The target is an extradiol dioxygenase from Mycobacterium sp.

Target sequence: MAYTVENVGALLDRYVRLRDQEIAPAVCIAHGVTTSIYYQDPDANFVETQIDNFSTPADATNYMLGPEYANDSVGPAFDPEAMLAARRAGTSVEELIGRAWSLQAGLPDPMSILVGA

Starting binder: VAPRPFHFAGDYPEEVEEVRRIAPEKGAQFRRLLERFEGKVPSPSTIRLLRLLLGSLMREARR

Folding the sequences together gives this model.
Amino acid sequence: MAYTVENVGALLDRYVRLRDQEIAPAVCIAHGVTTSIYYQDPDANFVETQIDNFSTPADATNYMLGPEYANDSVGPAFDPEAMLAARRAGTSVEELIGRAWSLQAGLPDPMSILVGA
Amino acid sequence: VAPRPFHFAGDYPEEVEEVRRIAPEKGAQFRRLLERFEGKVPSPSTIRLLRLLLGSLMREARR
Repeated sequence: MAYTVENVGALLDRYVRLRDQEIAPAVCIAHGVTTSIYYQDPDANFVETQIDNFSTPADATNYMLGPEYANDSVGPAFDPEAMLAARRAGTSVEELIGRAWSLQAGLPDPMSILVGA
Repeated sequence: VAPRPFHFAGDYPEEVEEVRRIAPEKGAQFRRLLERFEGKVPSPSTIRLLRLLLGSLMREARR
């Protein structure tokens, strides 16, 4: 089951807490309608912590009908350490959840990250 | 509903074959990922992510 948290701060607080316990995400993906951090349990099953990027279902639907989703329904990977640093430096939530910001990390696509281990 | 062991290739056989054909390397990567879940009960997040990845590969295959 996916765990939806209230905001980017809550998302990153949980990431830091788990990082400090030596628990690293399997992949972090900017899906567009959510910003998601995936962890794996001992059976390799994914457990997701996410934020909803749109306040209404209509806005989420409009995004999914748009060209960004049509061109890349999965979304790019993002670097949670870079997101943490950018948020602390004052980067807006709207920028942090966006595709353009996520792509600046220069990461491989999400499938390549998952299989590369 | 009782959980059942994951059998992605049995549930999506045509899609798995198409992915293998379009990009041998990416198809092989996806199959390796699927093997991690063989015989296990997948979580909803696992199913969601695998379906999204498969959909992306299917779109590439049809170009």

Every structure and outcome here comes from computational prediction, and none from an assay.

## Trial 1: Gln29Lys + Leu49Ala

In the starting binder, the first working design, Gln29 lies against target Met111 and Val115, and Leu49 against target Tyr38 and Phe46. Once both changes are made, the binder is predicted to grip far more loosely. No reliable pose emerges. Alanine probably leaves a gap beside the two aromatic rings, though the charge placed near hydrophobic residues may also cost something.

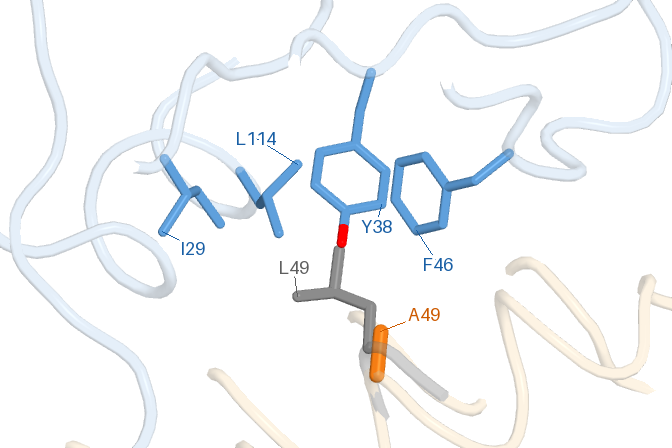
Leu49Ala laid onto the earlier pose, with the old side chain gray, the new one orange, and target Ile29, Tyr38, Phe46 and Leu114 blue. Dashes in these pictures mark polar contacts in a single prediction; the text follows the consensus of the predictions, so the two can differ.

## Trial 2: Arg20Phe

Arg20, in the binder's first helix, has no lasting contact with the target. For this variant, the modelled interface binds no differently. Phenylalanine finds no partner either, so the position seems to lie outside the interface.

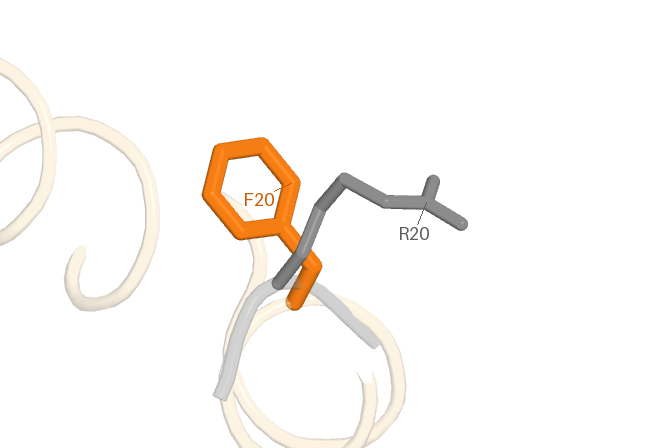
Arg20Phe, with no target residue near enough to draw.

## Trial 3: Arg32Trp + Ser43Phe + Leu53Glu + Arg59Phe

Binder Arg32 touches target Val115, loop residue Ser43 hydrogen-bonds to target Asn45 and Phe46, Leu53 rests on target Val74, and Arg59 bonds to the target's Ala70 backbone. Relative to the working design, predicted affinity is sharply lowered, and the binder cannot be placed with confidence. A carboxylate on a hydrophobic patch is a plausible cause, but so is a bulky ring in the closely bonded loop.

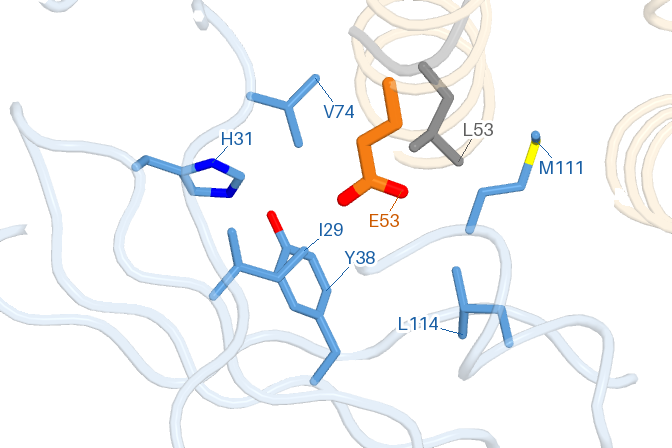
Leu53Glu laid onto the earlier pose, among target Ile29, His31, Tyr38, Val74, Met111 and Leu114.

## Trial 4: Phe37Gln + Thr46Val

Binder Phe37 covers target Ala44 and Phe46, while Thr46, in the third helix, hydrogen-bonds to target Asn45 and the Phe46 backbone. Swap in both changes and the binder ends up weaker in the prediction, with an uncertain pose. Valine has threonine's shape without its hydroxyl, so lost hydrogen bonds may be responsible, although the ring at 37 disappears too.

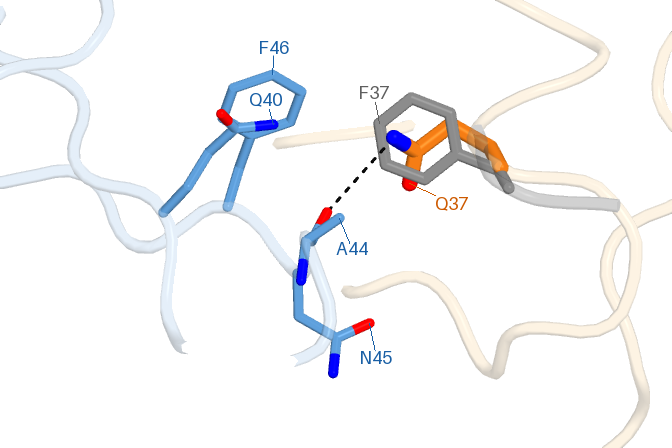
Phe37Gln beside target Gln40, Ala44, Asn45 and Phe46.

## Trial 5: Gln29Met

Gln29, in the binder's second helix, contacts target Met111 and Val115. In predicted binding, the variant is essentially unchanged. Methionine keeps both contacts and reaches target Ser112, and binder Arg63 gains a hydrogen bond to target Asn71. Either long, uncharged side chain appears to serve here.

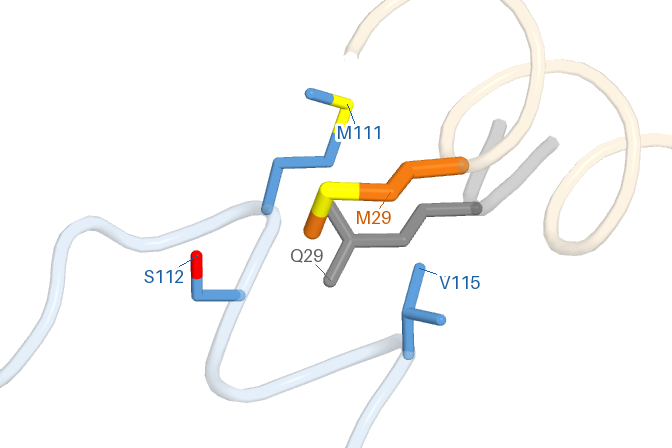
Gln29Met with target Met111, Ser112 and Val115.

## Trial 6: Lys40Gln

Binder loop residue Lys40 leans on target Asp43 and hydrogen-bonds to its backbone. The change probably leaves predicted binding just as tight. Glutamine only grazes target Asp43 and Asn45, while binder Arg48 and Leu49 pick up contacts with target His31 and Leu114, respectively. The lysine's bond seems dispensable, or else is compensated.

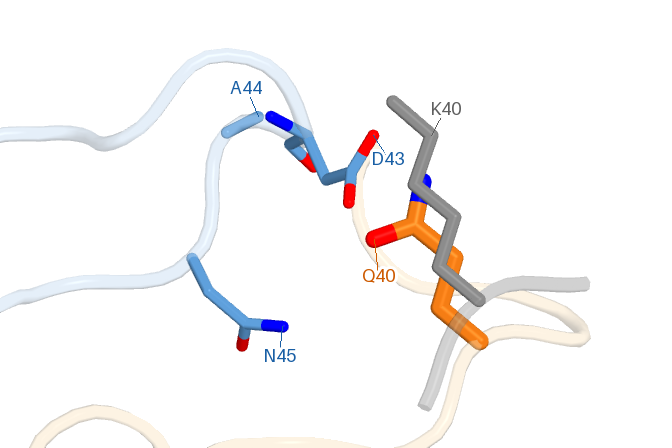
Lys40Gln near target Asp43, Ala44 and Asn45.

## Trial 7: Leu53Phe

Leu53, midway along the binder's third helix, rests on target Val74. Once it becomes phenylalanine, the binder is expected to grip more tightly than the working design does. The ring keeps Val74 and extends to target Pro110, Met111 and Leu114, while binder Arg59 trades its bond to target Ala70 for one to Ser73. A better fit to this hydrophobic hollow is the likely reason. Leu53Phe is carried forward.

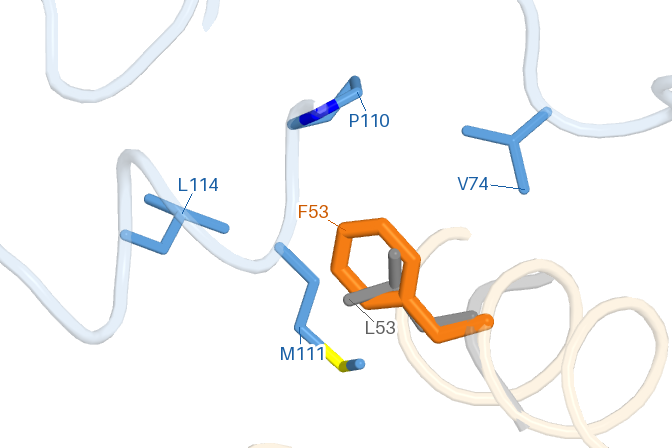
Leu53Phe among target Val74, Pro110, Met111 and Leu114.

## Trial 8: Phe30Tyr + Phe37Ser + Val41Trp + Leu57Ile

Binder Phe30 and Leu57 both touch target Met111, Phe37 covers target Ala44 and Phe46, and Val41 bonds through its backbone to target Asn45. For this variant, the computed interface binds about the same. Tyr30 and Ile57 still reach Met111, and Trp41 keeps the backbone bond. Ser37 loses contact, while binder Leu33 gains target Met111 and Ser45 gains target Tyr38. A ring at 37 thus seems optional in this combination, which shifts suspicion in trial 4 toward Thr46Val.

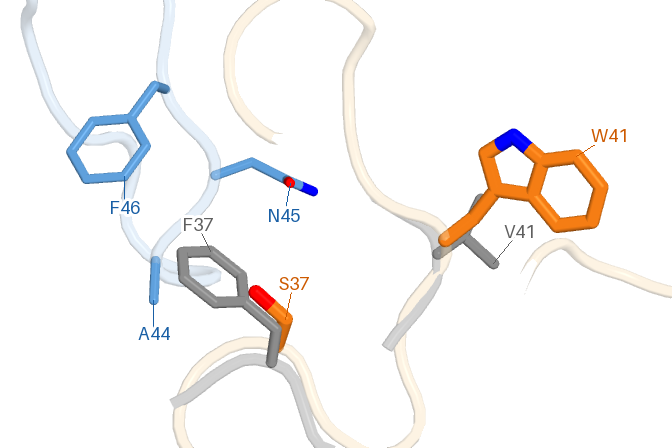
Phe37Ser and Val41Trp beside target Ala44, Asn45 and Phe46.

## Trial 9: Ser45Thr + Ser56Asn

Binder Ser45 touches target Phe46 and hydrogen-bonds to Glu48, while Ser56 only brushes target Ser73 and Val74. Predicted affinity is neither raised nor lowered. Thr45 keeps Phe46 but bonds to the target's Met1 backbone instead. Asn56 bonds to target Asp72 and Ser73, and binder Lys26 forms a salt bridge with target Asp109. Binder Lys40, Ser43 and Arg48 each lose a hydrogen bond, so gains and losses may cancel.

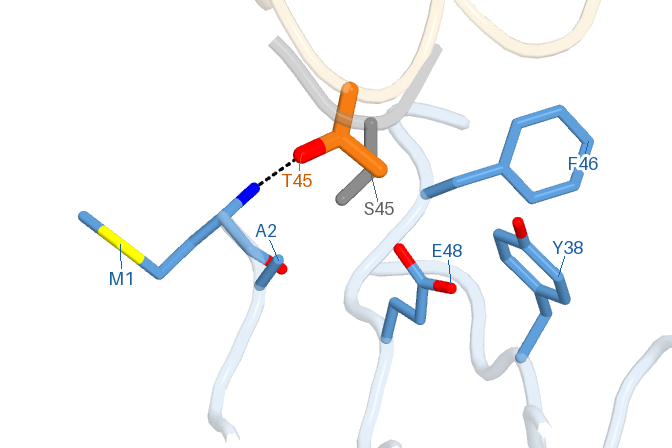
Ser45Thr with target Met1, Ala2, Tyr38, Phe46 and Glu48.

## Trial 10: Ser56Asn

Binder Ser56 sits just at the edge of contact with target Ser73 and Val74. Swap in asparagine alone and the binder is predicted to bind much like the working design. The amide again bonds to target Asp72 and Ser73, and the Lys26 salt bridge returns, this time without losses elsewhere. Cancellation cannot explain this result; perhaps these polar contacts merely replace bonds to water.

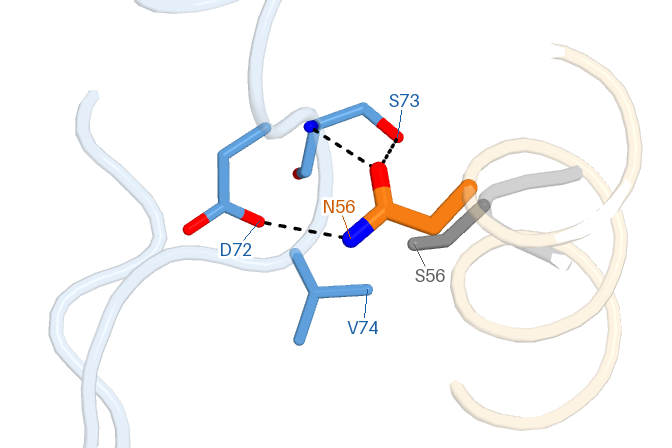
Ser56Asn beside target Asp72, Ser73 and Val74.

## Trial 11: Pro3Ser + Phe37Tyr + Lys40Arg + Ser45Thr

Binder Pro3 has no stable target contact. Phe37 covers target Ala44 and Phe46, Lys40 bonds to the target's Asp43 backbone, and Ser45 meets target Phe46 and Glu48. In predicted binding, the variant is improved. Tyr37 adds a hydrogen bond to the Ala44 backbone, Arg40 keeps the Asp43 bond, Thr45 reaches target Met1, and Ser3 stays out of contact. Binder Val41, Ser43 and Arg48 each give up a hydrogen bond. The tyrosine hydroxyl may help, but no single change can be credited. All four join the working design.

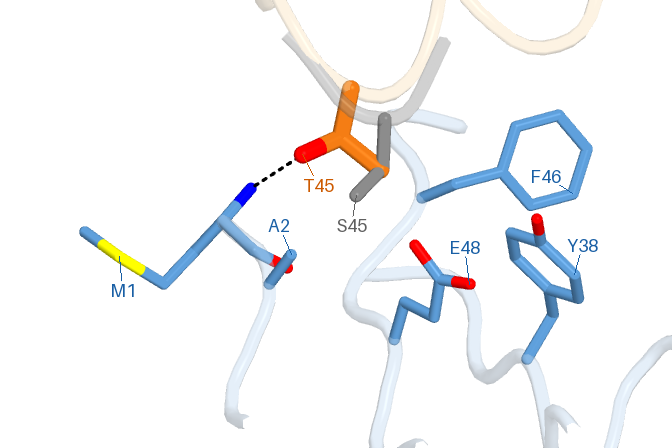
Ser45Thr near target Met1, Ala2, Tyr38, Phe46 and Glu48.

## Trial 12: Arg36Gln + Leu49Ser + Phe53Leu + Leu57Phe

Binder Arg36 bonds to the target's Leu114 backbone. Along the third helix, Leu49 meets target Tyr38 and Phe46, Phe53 fills the hollow by target Val74, and Leu57 touches target Met111. These changes leave the binder holding far less tightly in the prediction, with no dependable pose. They undo the gain at 53 and, as in trial 1, shrink residue 49. Lost hydrophobic packing is likely, though the changes at 36 and 57 may contribute.

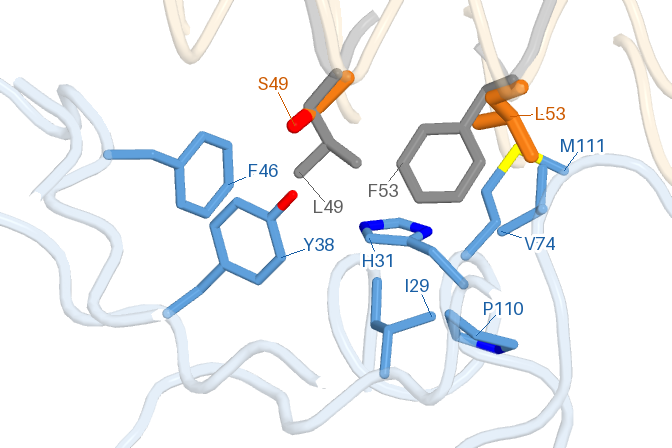
Phe53Leu and Leu49Ser laid onto the earlier pose, with target Ile29, His31, Tyr38, Phe46, Val74, Pro110 and Met111.

## Trial 13: Leu52Met + Arg63Ile

Binder Leu52 lightly touches target His31, Tyr69, Ser73 and Val74, and the terminal Arg63 hydrogen-bonds to the backbone of target Ala70 and Asn71. Once both are replaced, the binder is predicted to grip more loosely. Met52 settles against His31 and Val74, but Ile63 loses touch with the target. Isoleucine's side chain cannot donate hydrogen bonds, which suggests a lost anchor, although the methionine cannot be cleared.

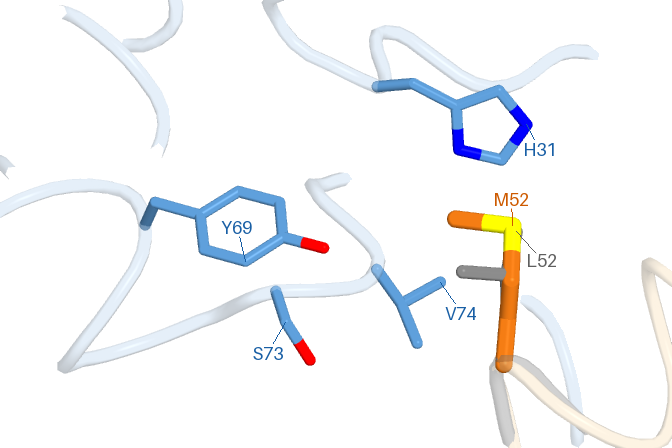
Leu52Met among target His31, Tyr69, Ser73 and Val74.

## Trial 14: Ala23Leu + Ser56Asn

Ala23, in the loop between the binder's first two helices, has no lasting target contact, and Ser56 skims target Ser73 and Val74. For this variant, the modelled interface binds better. Asn56 bonds to target Asp72 and Ser73 and presses on Val74, while Leu23 stays clear of the target. Asn56 made the same contacts to no benefit in trial 10, so they do not explain the gain by themselves. Leu23 may steady the binder's fold, or the changes from trial 11 may let Asn56 count. Both changes are kept.

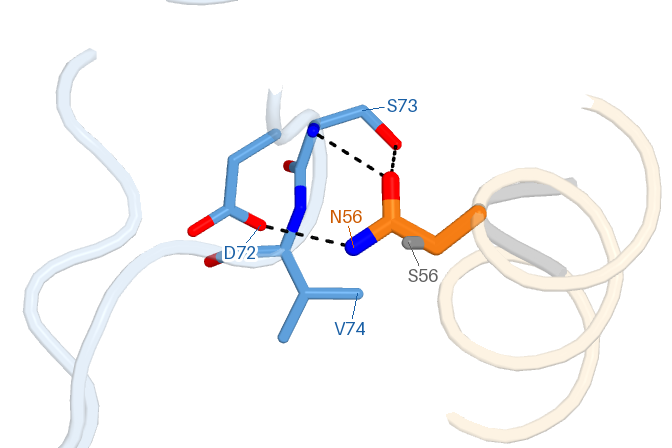
Ser56Asn with target Asp72, Ser73 and Val74.

## Trial 15: Gln29Met + Arg36Leu + Tyr37Phe + Asn56Ile

All four binder residues currently make hydrogen bonds to the target: Gln29 to Ser112, Arg36 to the Leu114 backbone, Tyr37 to the Ala44 backbone, and Asn56 to Asp72 and Ser73. Relative to the working design, computed affinity is greatly lowered, and the pose is unresolved. Met29 and Phe37 were tolerated earlier, which points toward Arg36Leu, Asn56Ile or the loss of so many polar side chains at once.

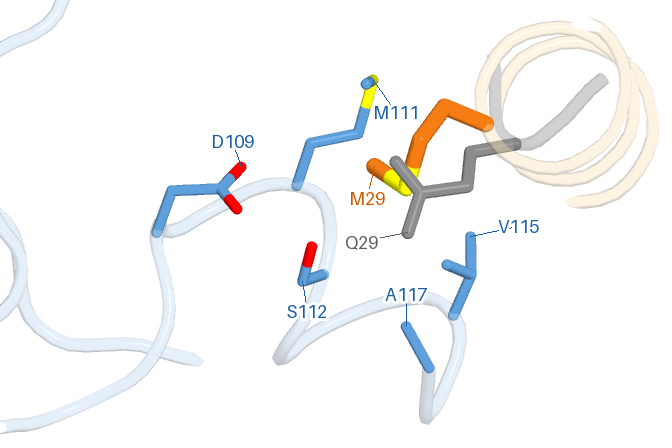
Gln29Met laid onto the earlier pose, near target Asp109, Met111, Ser112, Val115 and Ala117.

## Trial 16: Lys26Leu

Lys26, early in the binder's second helix, makes only glancing contact with target Met111. Swap in leucine and the binder ends up much weaker in the prediction. The pose shifts, Leu26 finds no steady partner, and binder Gln29 comes off Met111. The lysine's slight contact does not explain so large an effect. It paired with target Asp109 in trials 9 and 10, so its charge may help orient the binder.

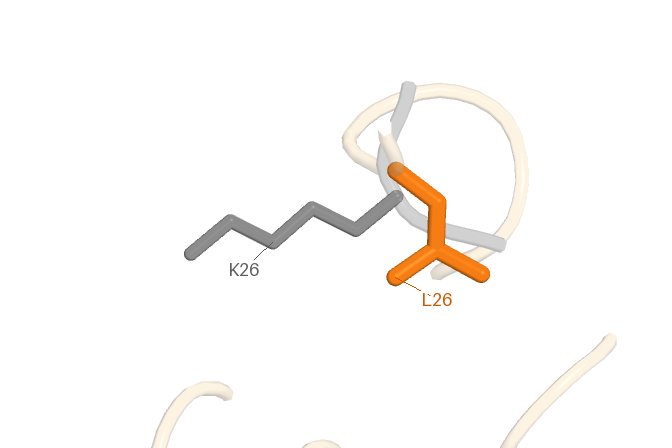
Lys26Leu, with the old binder laid onto the new pose and no target residue near enough to draw.

## Trial 17: Phe53Ile

Binder Phe53 spans target Val74, Pro110, Met111 and Leu114. In predicted binding, the isoleucine variant is about unchanged. Ile53 touches only Met111, which binder Lys26 now also lies against. The ring therefore seems unnecessary in this more developed interface, and the contacts do not show why isoleucine matches it when leucine earlier fell short. The working design keeps Phe53.

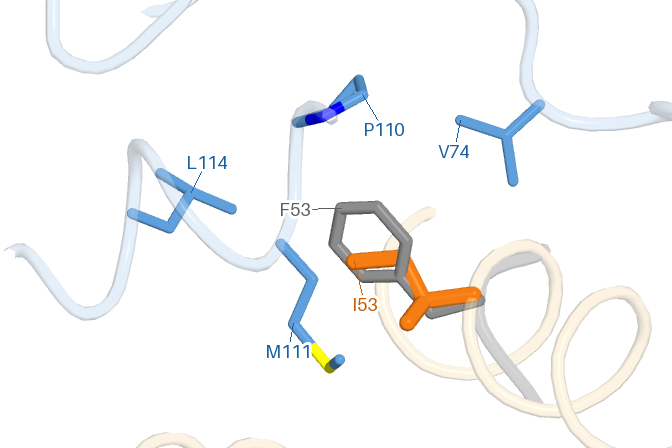
Phe53Ile among target Val74, Pro110, Met111 and Leu114.

## What the predictions favor

The best design is the one from trial 14, carrying Pro3Ser + Ala23Leu + Phe37Tyr + Lys40Arg + Ser45Thr + Leu53Phe + Ser56Asn. It is predicted to bind far better than the start, with a confidently modelled interface.

Final binder: VASRPFHFAGDYPEEVEEVRRILPEKGAQFRRLLERYEGRVPSPTTIRLLRLFLGNLMREARR

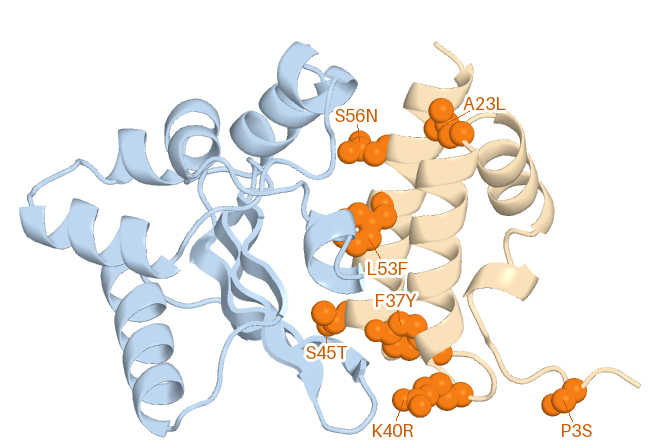
The whole final complex, with the target pale blue, the binder pale orange, and side chains that differ from the start as orange spheres.

The predictions favor a hydrophobic center built from the binder's second and third helices. Binder Leu49 covers target Tyr38 and Phe46, and Phe30, Leu33, Phe53 and Leu57 gather around target Met111 and Leu114. Position 53 has the clearest support: phenylalanine improves on leucine, and isoleucine serves as well in the final design. Position 29 accepts glutamine or methionine against target Met111 and Val115.

Around that center, they favor hydrogen-bonding side chains, many directed at the target's backbone. Binder Tyr37, Arg40 and Thr46 engage target Asp43 through Phe46, and Arg48 pairs with target Glu48. Binder Arg36 holds target Leu114, while Asn56, Arg59 and Arg63 reach target Asn71 through Ser73. Positions 37 and 40 tolerate some variety, and extra hydrogen bonds alone do not guarantee a predicted gain.

The clearest thing to avoid is leucine in place of binder Lys26, however little that lysine appears to touch. On evidence from combined changes only, the predictions also disfavor a small residue at 49, a charge at 53, and nonpolar replacements for Arg36, Ser43, Thr46, Asn56, Arg59 or Arg63.